Minibinder design against an archaeal nuclease domain protein

The target is a Phage-Barnase-EndoU-ColicinE5/D-RelE like nuclease 3 domain-containing protein from Archaea.

Target sequence: MNKNSRKSERFTENSTKENLDFIFNDKLGRTLILPHERIKHIYKHPEMQNKLYLVEITIKETDFIEEDLNRSKIIYYYKYFKEYRRDVMVVVKINSHGKILTAYMVEK

Starting binder sequence: MLDRRVRAFLDRLRRRGRVDEVLSVTQLADNSYEAEIVDRRGRRYILTFTLDDDGNADVIRKRID

Modelled complex:
Amino acid sequence: MNKNSRKSERFTENSTKENLDFIFNDKLGRTLILPHERIKHIYKHPEMQNKLYLVEITIKETDFIEEDLNRSKIIYYYKYFKEYRRDVMVVVKINSHGKILTAYMVEK
Amino acid sequence: MLDRRVRAFLDRLRRRGRVDEVLSVTQLADNSYEAEIVDRRGRRYILTFTLDDDGNADVIRKRID
């Protein structure tokens, strides 16, 4: 099964997909949730418009995770994208599972 | 001094612009390592990483300066 495309895996066929949270698993098996209301936050970054697939790739194929020095419940997932010459950084708050707060592109 | 996989991994990080200088490397456990590094902007990090038999890595980075 090709997890990157996810076309063979379907939620129910009802129309609520656009109102649902997205769920991803990172390389270490941690469940991350992207709440629907956070999509607007990601899209406030112009370079991220219509690019949620980059968030999924960053989580599933992370180059590294960075721990925040001052905020013990915040971690960052980074992956470099050659076509953009930038890292995508996904900001996650950790409780029992991870909540994606936002994502945007940063210089390496 | 260390396993060829570790040297290859750190060299990959140099080539990919993630590391400029490696200050130290310590093996923490079987296949688990800690390295202090400086990146190209002079920032200092501790990298904690595991390597599998194929050389794939899981890396956690923490800034220390």
């Amino acid at each position: 099964m090709n997890k990157n495309s996810r076309k063979s895996e379907r939620f129910t066929e009802n129309s609520t997909k656009e109102n649902l949270d997205f769920i991803f698993n990172d390389k270490l098996g941690r469940t991350l949730i992207l709440p629907h209301e956070r999509i607007k936050h990601i899209y406030k970054h112009p370079e991220m418009q219509n690019k949620l697939y980059l968030v999924e790739i960053t989580i599933k194929e992370t180059d590294f995770i960075e721990e925040d020095l001052n905020r013990s419940k915040i971690i960052y997932y980074y992956k470099y994208f050659k076509e953009y010459r930038r890292d995508v950084m996904v900001v996650v708050k950790i409780n029992s599972h991870g909540k994606i707060l936002t994502a945007y592109m940063v210089e390496k | 001094m260390l396993d060829r996989r570790v040297r290859a991994f750190l060299d990959r990080l140099r080539r990919r612009g993630r590391v400029d200088e490696v200050l130290s490397v310590t093996q923490l456990a079987d296949n688990s390592y800690e390295a202090e590094i400086v990146d190209r902007r002079g920032r200092r990090y501790i990298l904690t990483f595991t390597l599998d038999d194929d050389g794939n890595a899981d890396v956690i980075r923490k800034r220390i300066d």

All complexes described here are computed models, and the binding outcomes are predicted from them rather than measured.

1. The first round pairs R18Y with E34R. Binder loop residue Arg18 forms salt bridges with target Asp63 and Asp87 and lies against Phe64 and Lys108; binder Glu34 has no stable contact. Predicted affinity is much lower, and the starting design remains the current lead. The variant cannot be placed reliably on the target. Losing the salt bridges may matter, but either change could be responsible.

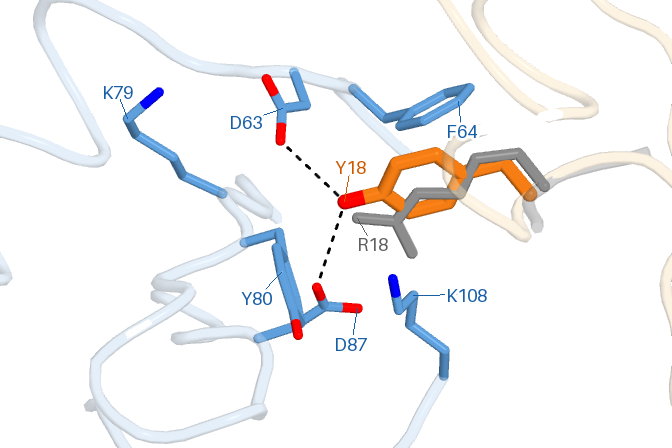
R18Y near target Asp63, Phe64 and Asp87, with the old side chain gray, the new one orange and target residues blue. The close-ups each come from a single predicted structure, whose polar contacts are dashed; only those that persist from model to model count as bonds in the text.

2. D58N and R61Y alter the binder's fourth strand, where Asp58 pairs with target Lys27. Binder Arg61 pairs with target Glu66, touches Phe64 and makes backbone hydrogen bonds to Ile65 and Glu67. The predicted effect is negative, so neither is kept. Asn58 touches target Leu28, and Tyr61 retains the backbone bonds and Phe64 contact. Both salt bridges disappear, a plausible cause.

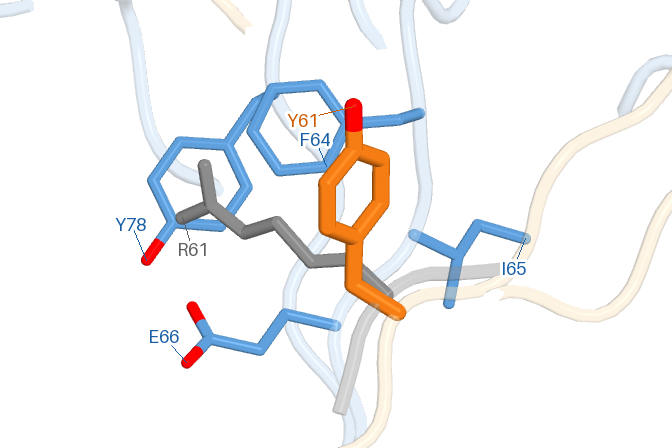
R61Y beside target Phe64, Ile65, Glu66 and Tyr78.

3. R7Q changes a binder helix residue with no stable contact, and K62R a fourth-strand lysine that grazes target Glu67 and Leu69. Predicted affinity is higher, and this variant becomes the current lead. Gln7 stays clear of the target, while Arg62 rests against Leu69. Arginine's longer reach may help, although the changes are not tested separately.

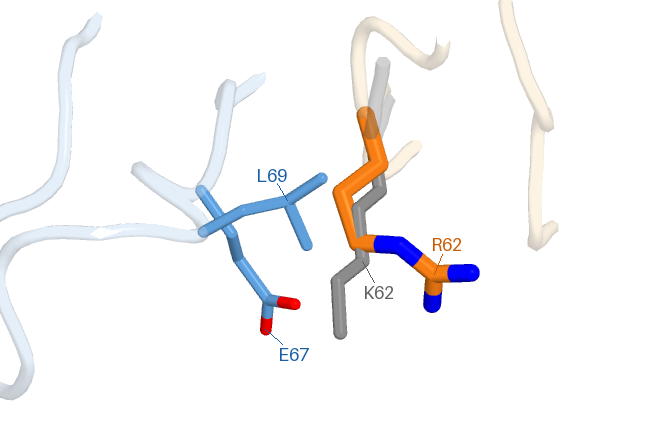
K62R with target Glu67 and Leu69.

4. This round combines R41Y, D58Y, I60M and R62L. Binder loop residue Arg41 brushes target Glu107 and Lys108, while binder Asp58 contacts target Lys27 and Leu28. Binder Ile60 and Arg62 touch target Glu67 and Leu69, respectively. The set is dropped after a strongly negative predicted effect. Tyr58 and Met60 reach target Ile65, but the Lys27 salt bridge goes, Leu62 only skims Leu69, and binder Arg61 loses its backbone bond to Glu67. The added bulk may disturb the strand pairing.

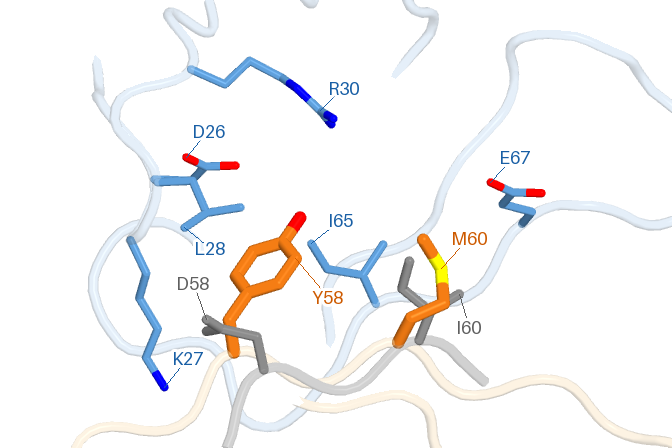
D58Y and I60M near target Lys27, Leu28, Ile65 and Glu67.

5. R43A removes a binder third-strand arginine that hydrogen-bonds to the target's Lys108 backbone. R61L replaces the binder's salt-bridge partner for target Glu66. Predicted affinity falls sharply, leaving the current lead in place. No dependable binding arrangement emerges. Neither new side chain can make polar bonds, which may explain the loss.

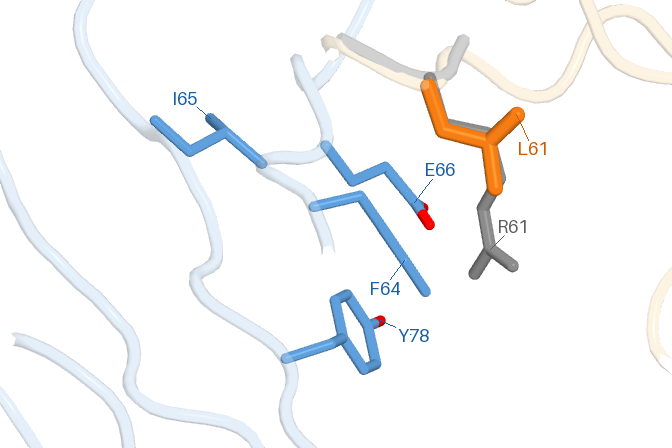
R61L, overlaid on the earlier design's pose, near target Phe64, Ile65 and Glu66.

6. R18E reverses the binder's charge facing target Asp63 and Asp87. V59Y enlarges a fourth-strand valine that touches target Phe64 and shares backbone hydrogen bonding with Ile65. The predicted effect is large and negative, and both are discarded. The binder's position is uncertain. Glutamate would probably repel the aspartates, and tyrosine may crowd Phe64.

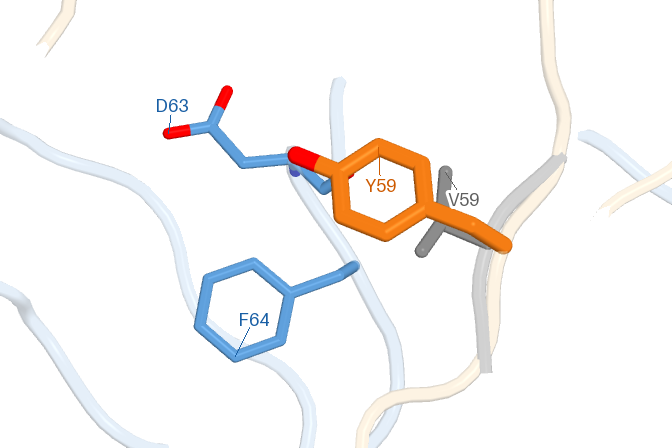
V59Y, overlaid on the earlier design's pose, with target Asp63 and Phe64.

7. The changes are A8G, D52S, N56E and D58N. Of these binder residues, only Asp58 has stable contacts, a salt bridge to target Lys27 and contact with Leu28. With predicted affinity higher, all four enter the current lead. Asn58 keeps Leu28, Glu56 lightly contacts Lys27, and Gly8 and Ser52 remain outside the interface. The contacts do not explain the gain, but the salt bridge from position 58 appears dispensable.

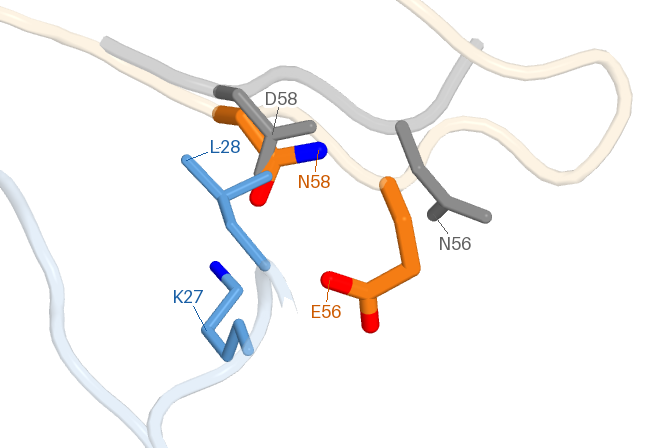
D58N and N56E beside target Lys27 and Leu28.

8. L13F is made together with R18Y. Binder helix residue Leu13 has no stable contact, while Arg18 still bridges target Asp63 and Asp87. The predicted effect is positive, and both are carried forward. Phe13 lies against target Asp63 and Phe64. Tyr18 also touches Phe64 and hydrogen-bonds to both aspartates and the target's Tyr80 backbone. Binder Arg16 gains a salt bridge to Asp63, and Arg41 settles against target Lys108. The rings may work together to cover this patch, since R18Y fared poorly in round 1 with Leu13, although E34R confounds that comparison.

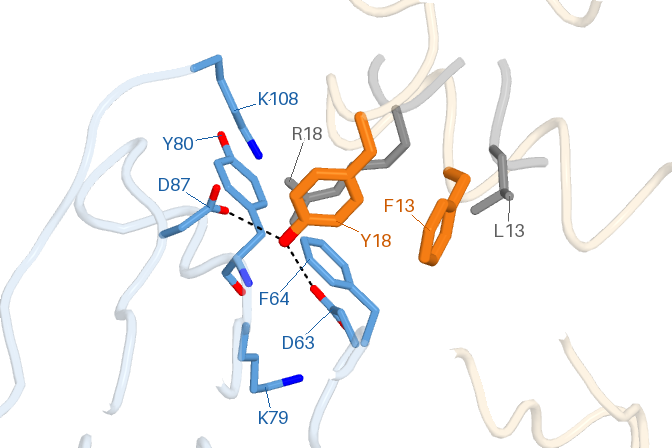
R18Y and L13F around target Asp63, Phe64, Tyr80 and Asp87.

9. Y18I replaces the binder tyrosine bonded to target Asp63, Asp87 and Tyr80. A57Q changes a fourth-strand residue whose backbone hydrogen-bonds to target Lys27. Predicted affinity is far lower, and the current lead stands. Ile18 touches only target Phe64, Gln57 has no stable contact, and binder Arg41 releases Lys108. Binder Arg16 gains a salt bridge to target Asp87, but this probably cannot replace the lost hydrogen bonds.

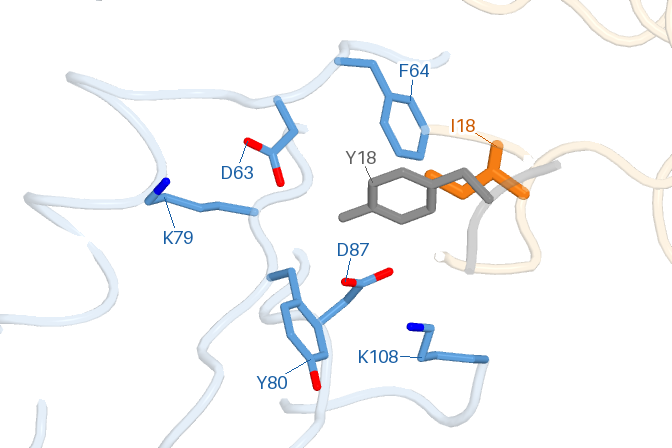
Y18I near target Asp63, Phe64, Tyr80 and Asp87.

10. R41Y and R61M replace binder arginines. Arg41 lies against target Lys108 and hydrogen-bonds to its backbone, while Arg61 pairs with target Glu66. A large negative predicted effect excludes the pair. Tyr41 loses contact, and Met61 keeps its backbone bonds and target Phe64 but loses Glu66. Binder Arg16 also leaves target Asp63 and touches Tyr80. The loss of several polar links is the likely cause.

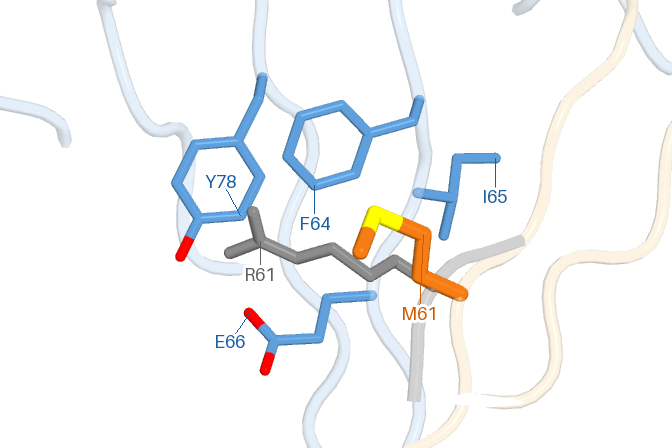
R61M beside target Phe64, Ile65 and Glu66.

11. R4P and R16K both fall in the binder's helix. Arg4 has no stable contact; Arg16 forms a salt bridge with target Asp63 and a backbone hydrogen bond to Lys108. Predicted affinity is higher, making this the current lead. Lys16 preserves both interactions and adds contact with target Tyr80, though it approaches the like-charged Lys79. The slimmer lysine may fit better, or Pro4, which stays off the target, may act through the helix.

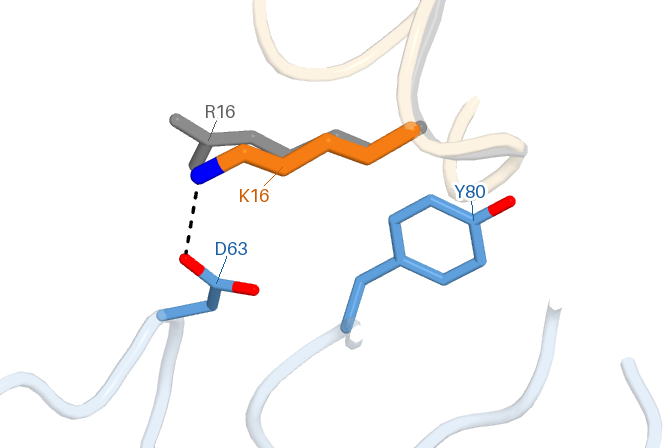
R16K with target Asp63 and Tyr80.

12. S32E and I46R change residues on the binder's second and third strands, neither in stable contact with the target. Predicted affinity is essentially unchanged, and the current lead is retained. The new side chains also make no lasting contact, which probably explains the neutral result.

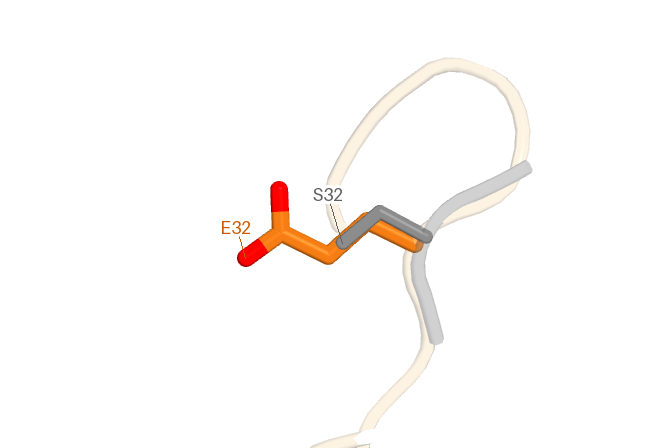
S32E, with no target residue close enough to be drawn.

13. This round applies Y18E, R40I, R41F and E56A. Binder Tyr18 bonds to target Asp63, Asp87 and Tyr80; binder Arg40 grazes target Lys108, and Arg41 bonds to its backbone. Binder Glu56 now forms a salt bridge with target Lys27. The predicted effect is strongly negative, and none is adopted. The modelled placement is unreliable. As in round 6, glutamate beside the aspartates probably repels them, though the other changes also remove polar groups.

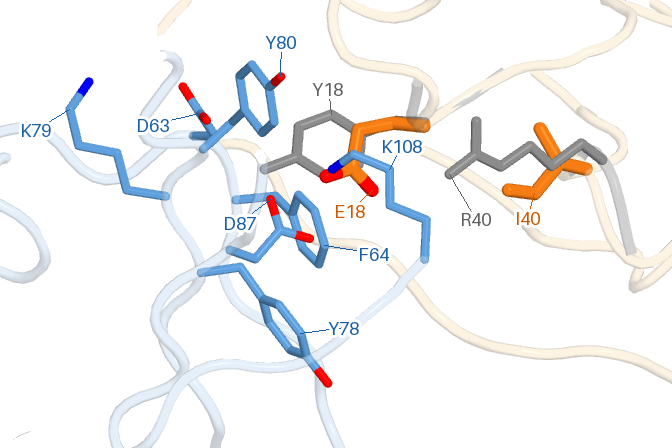
Y18E and R40I, overlaid on the earlier design's pose, near target Asp63, Asp87 and Lys108.

14. F13L shrinks the binder side chain lying against target Asp63 and Phe64, and R63Y changes a binder fourth-strand residue without stable contacts. Predicted affinity drops steeply, so the current lead stays. Leu13 loses contact, while binder Tyr63 touches target Glu66. Binder Glu56 and Ala57 also lose their bonds to target Lys27. Either lost region could account for the decline.

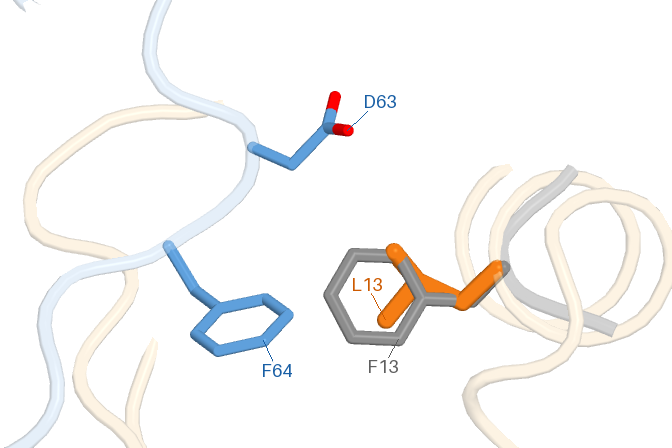
F13L with target Asp63 and Phe64.

15. F13L is next paired with R62K. Binder Phe13 contacts target Asp63 and Phe64, and binder Arg62 now forms a salt bridge with target Glu67. Predicted affinity is much lower, and the pair is set aside. Lys62 keeps the salt bridge, whereas Leu13 no longer reaches the target. The missing ring is the likelier cause, though lysine may contribute.

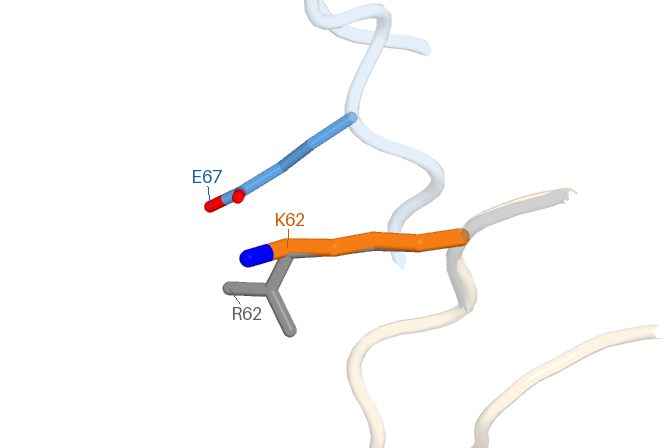
R62K beside target Glu67.

16. G8A changes a binder helix residue outside the interface, while F13L removes the ring touching target Asp63 and Phe64. The predicted effect is negative, and neither is kept. Ala8 and Leu13 make no stable contacts. Binder Tyr18 gains contact with target Tyr80, as in the previous two rounds, apparently without compensating. The decline is smaller here, but all three results suggest that leucine covers this patch poorly.

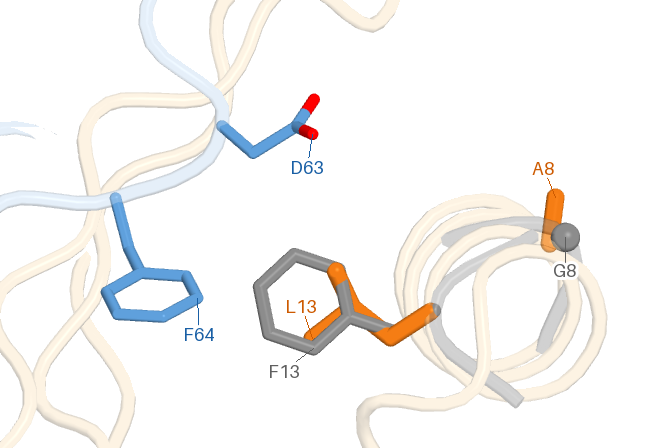
F13L and G8A, with target Asp63 and Phe64.

17. F13W enlarges the binder ring against target Asp63 and Phe64, and R61L replaces the arginine paired with target Glu66. Predicted affinity is far lower, so the current lead holds. Trp13 touches only Phe64, and binder Lys16 loses its salt bridge to Asp63. Leu61 retains the backbone bonds and touches Glu66 but cannot pair with its charge. Crowding by tryptophan and the lost salt bridges may both contribute.

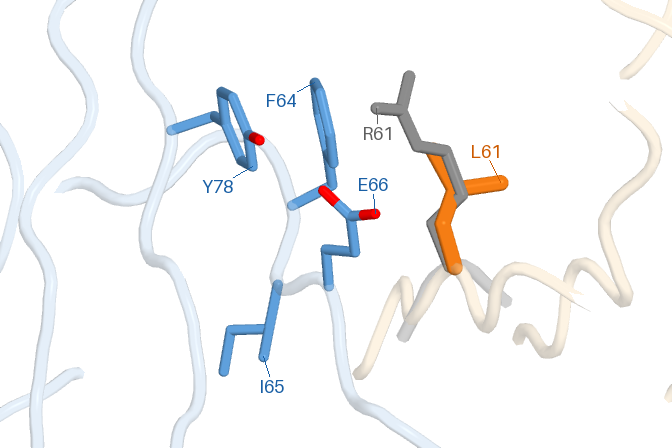
R61L near target Phe64, Ile65, Glu66 and Tyr78.

The best design comes from round 11 and carries R4P, R7Q, A8G, L13F, R16K, R18Y, D52S, N56E, D58N and K62R. Its predicted affinity is much higher than that of the starting design, and its interface is modelled with confidence.

Final binder sequence: MLDPRVQGFLDRFRRKGYVDEVLSVTQLADNSYEAEIVDRRGRRYILTFTLSDDGEANVIRRRID

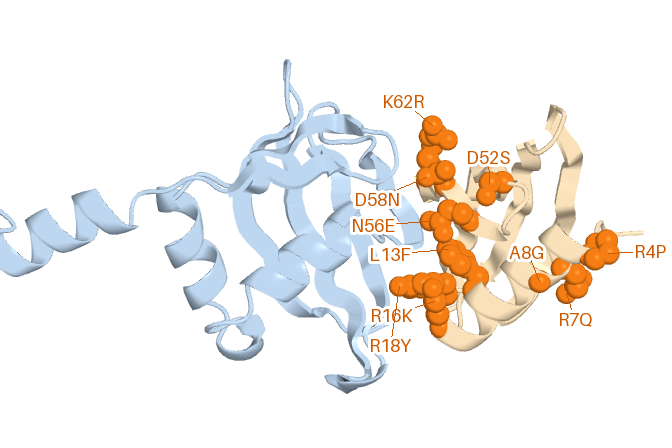
The final complex, with the target pale blue, the binder pale orange and side chains that differ from the start shown as orange spheres.

The predictions favor a binder that pairs its fourth strand with the target backbone at Ile65 and Glu67, through binder Val59 and Arg61. Positive side chains at binder positions 61 and 62 complement target Glu66 and Glu67, while binder Glu56 and the Ala57 backbone engage target Lys27. Around target Asp63, Phe64 and Asp87, the favored binder combination is an aromatic Phe13, a positive Lys16 and a hydrogen-bonding Tyr18. Binder Arg41 adds a hydrogen bond to the target's Lys108 backbone.

Because changes are always tested in groups, individual preferences remain inferences. The predictions argue against an acidic or purely aliphatic residue at binder position 18, uncharged replacements for Arg41 or Arg61, a return to leucine at position 13 once Tyr18 is present, and bulky rings at positions 58 and 59.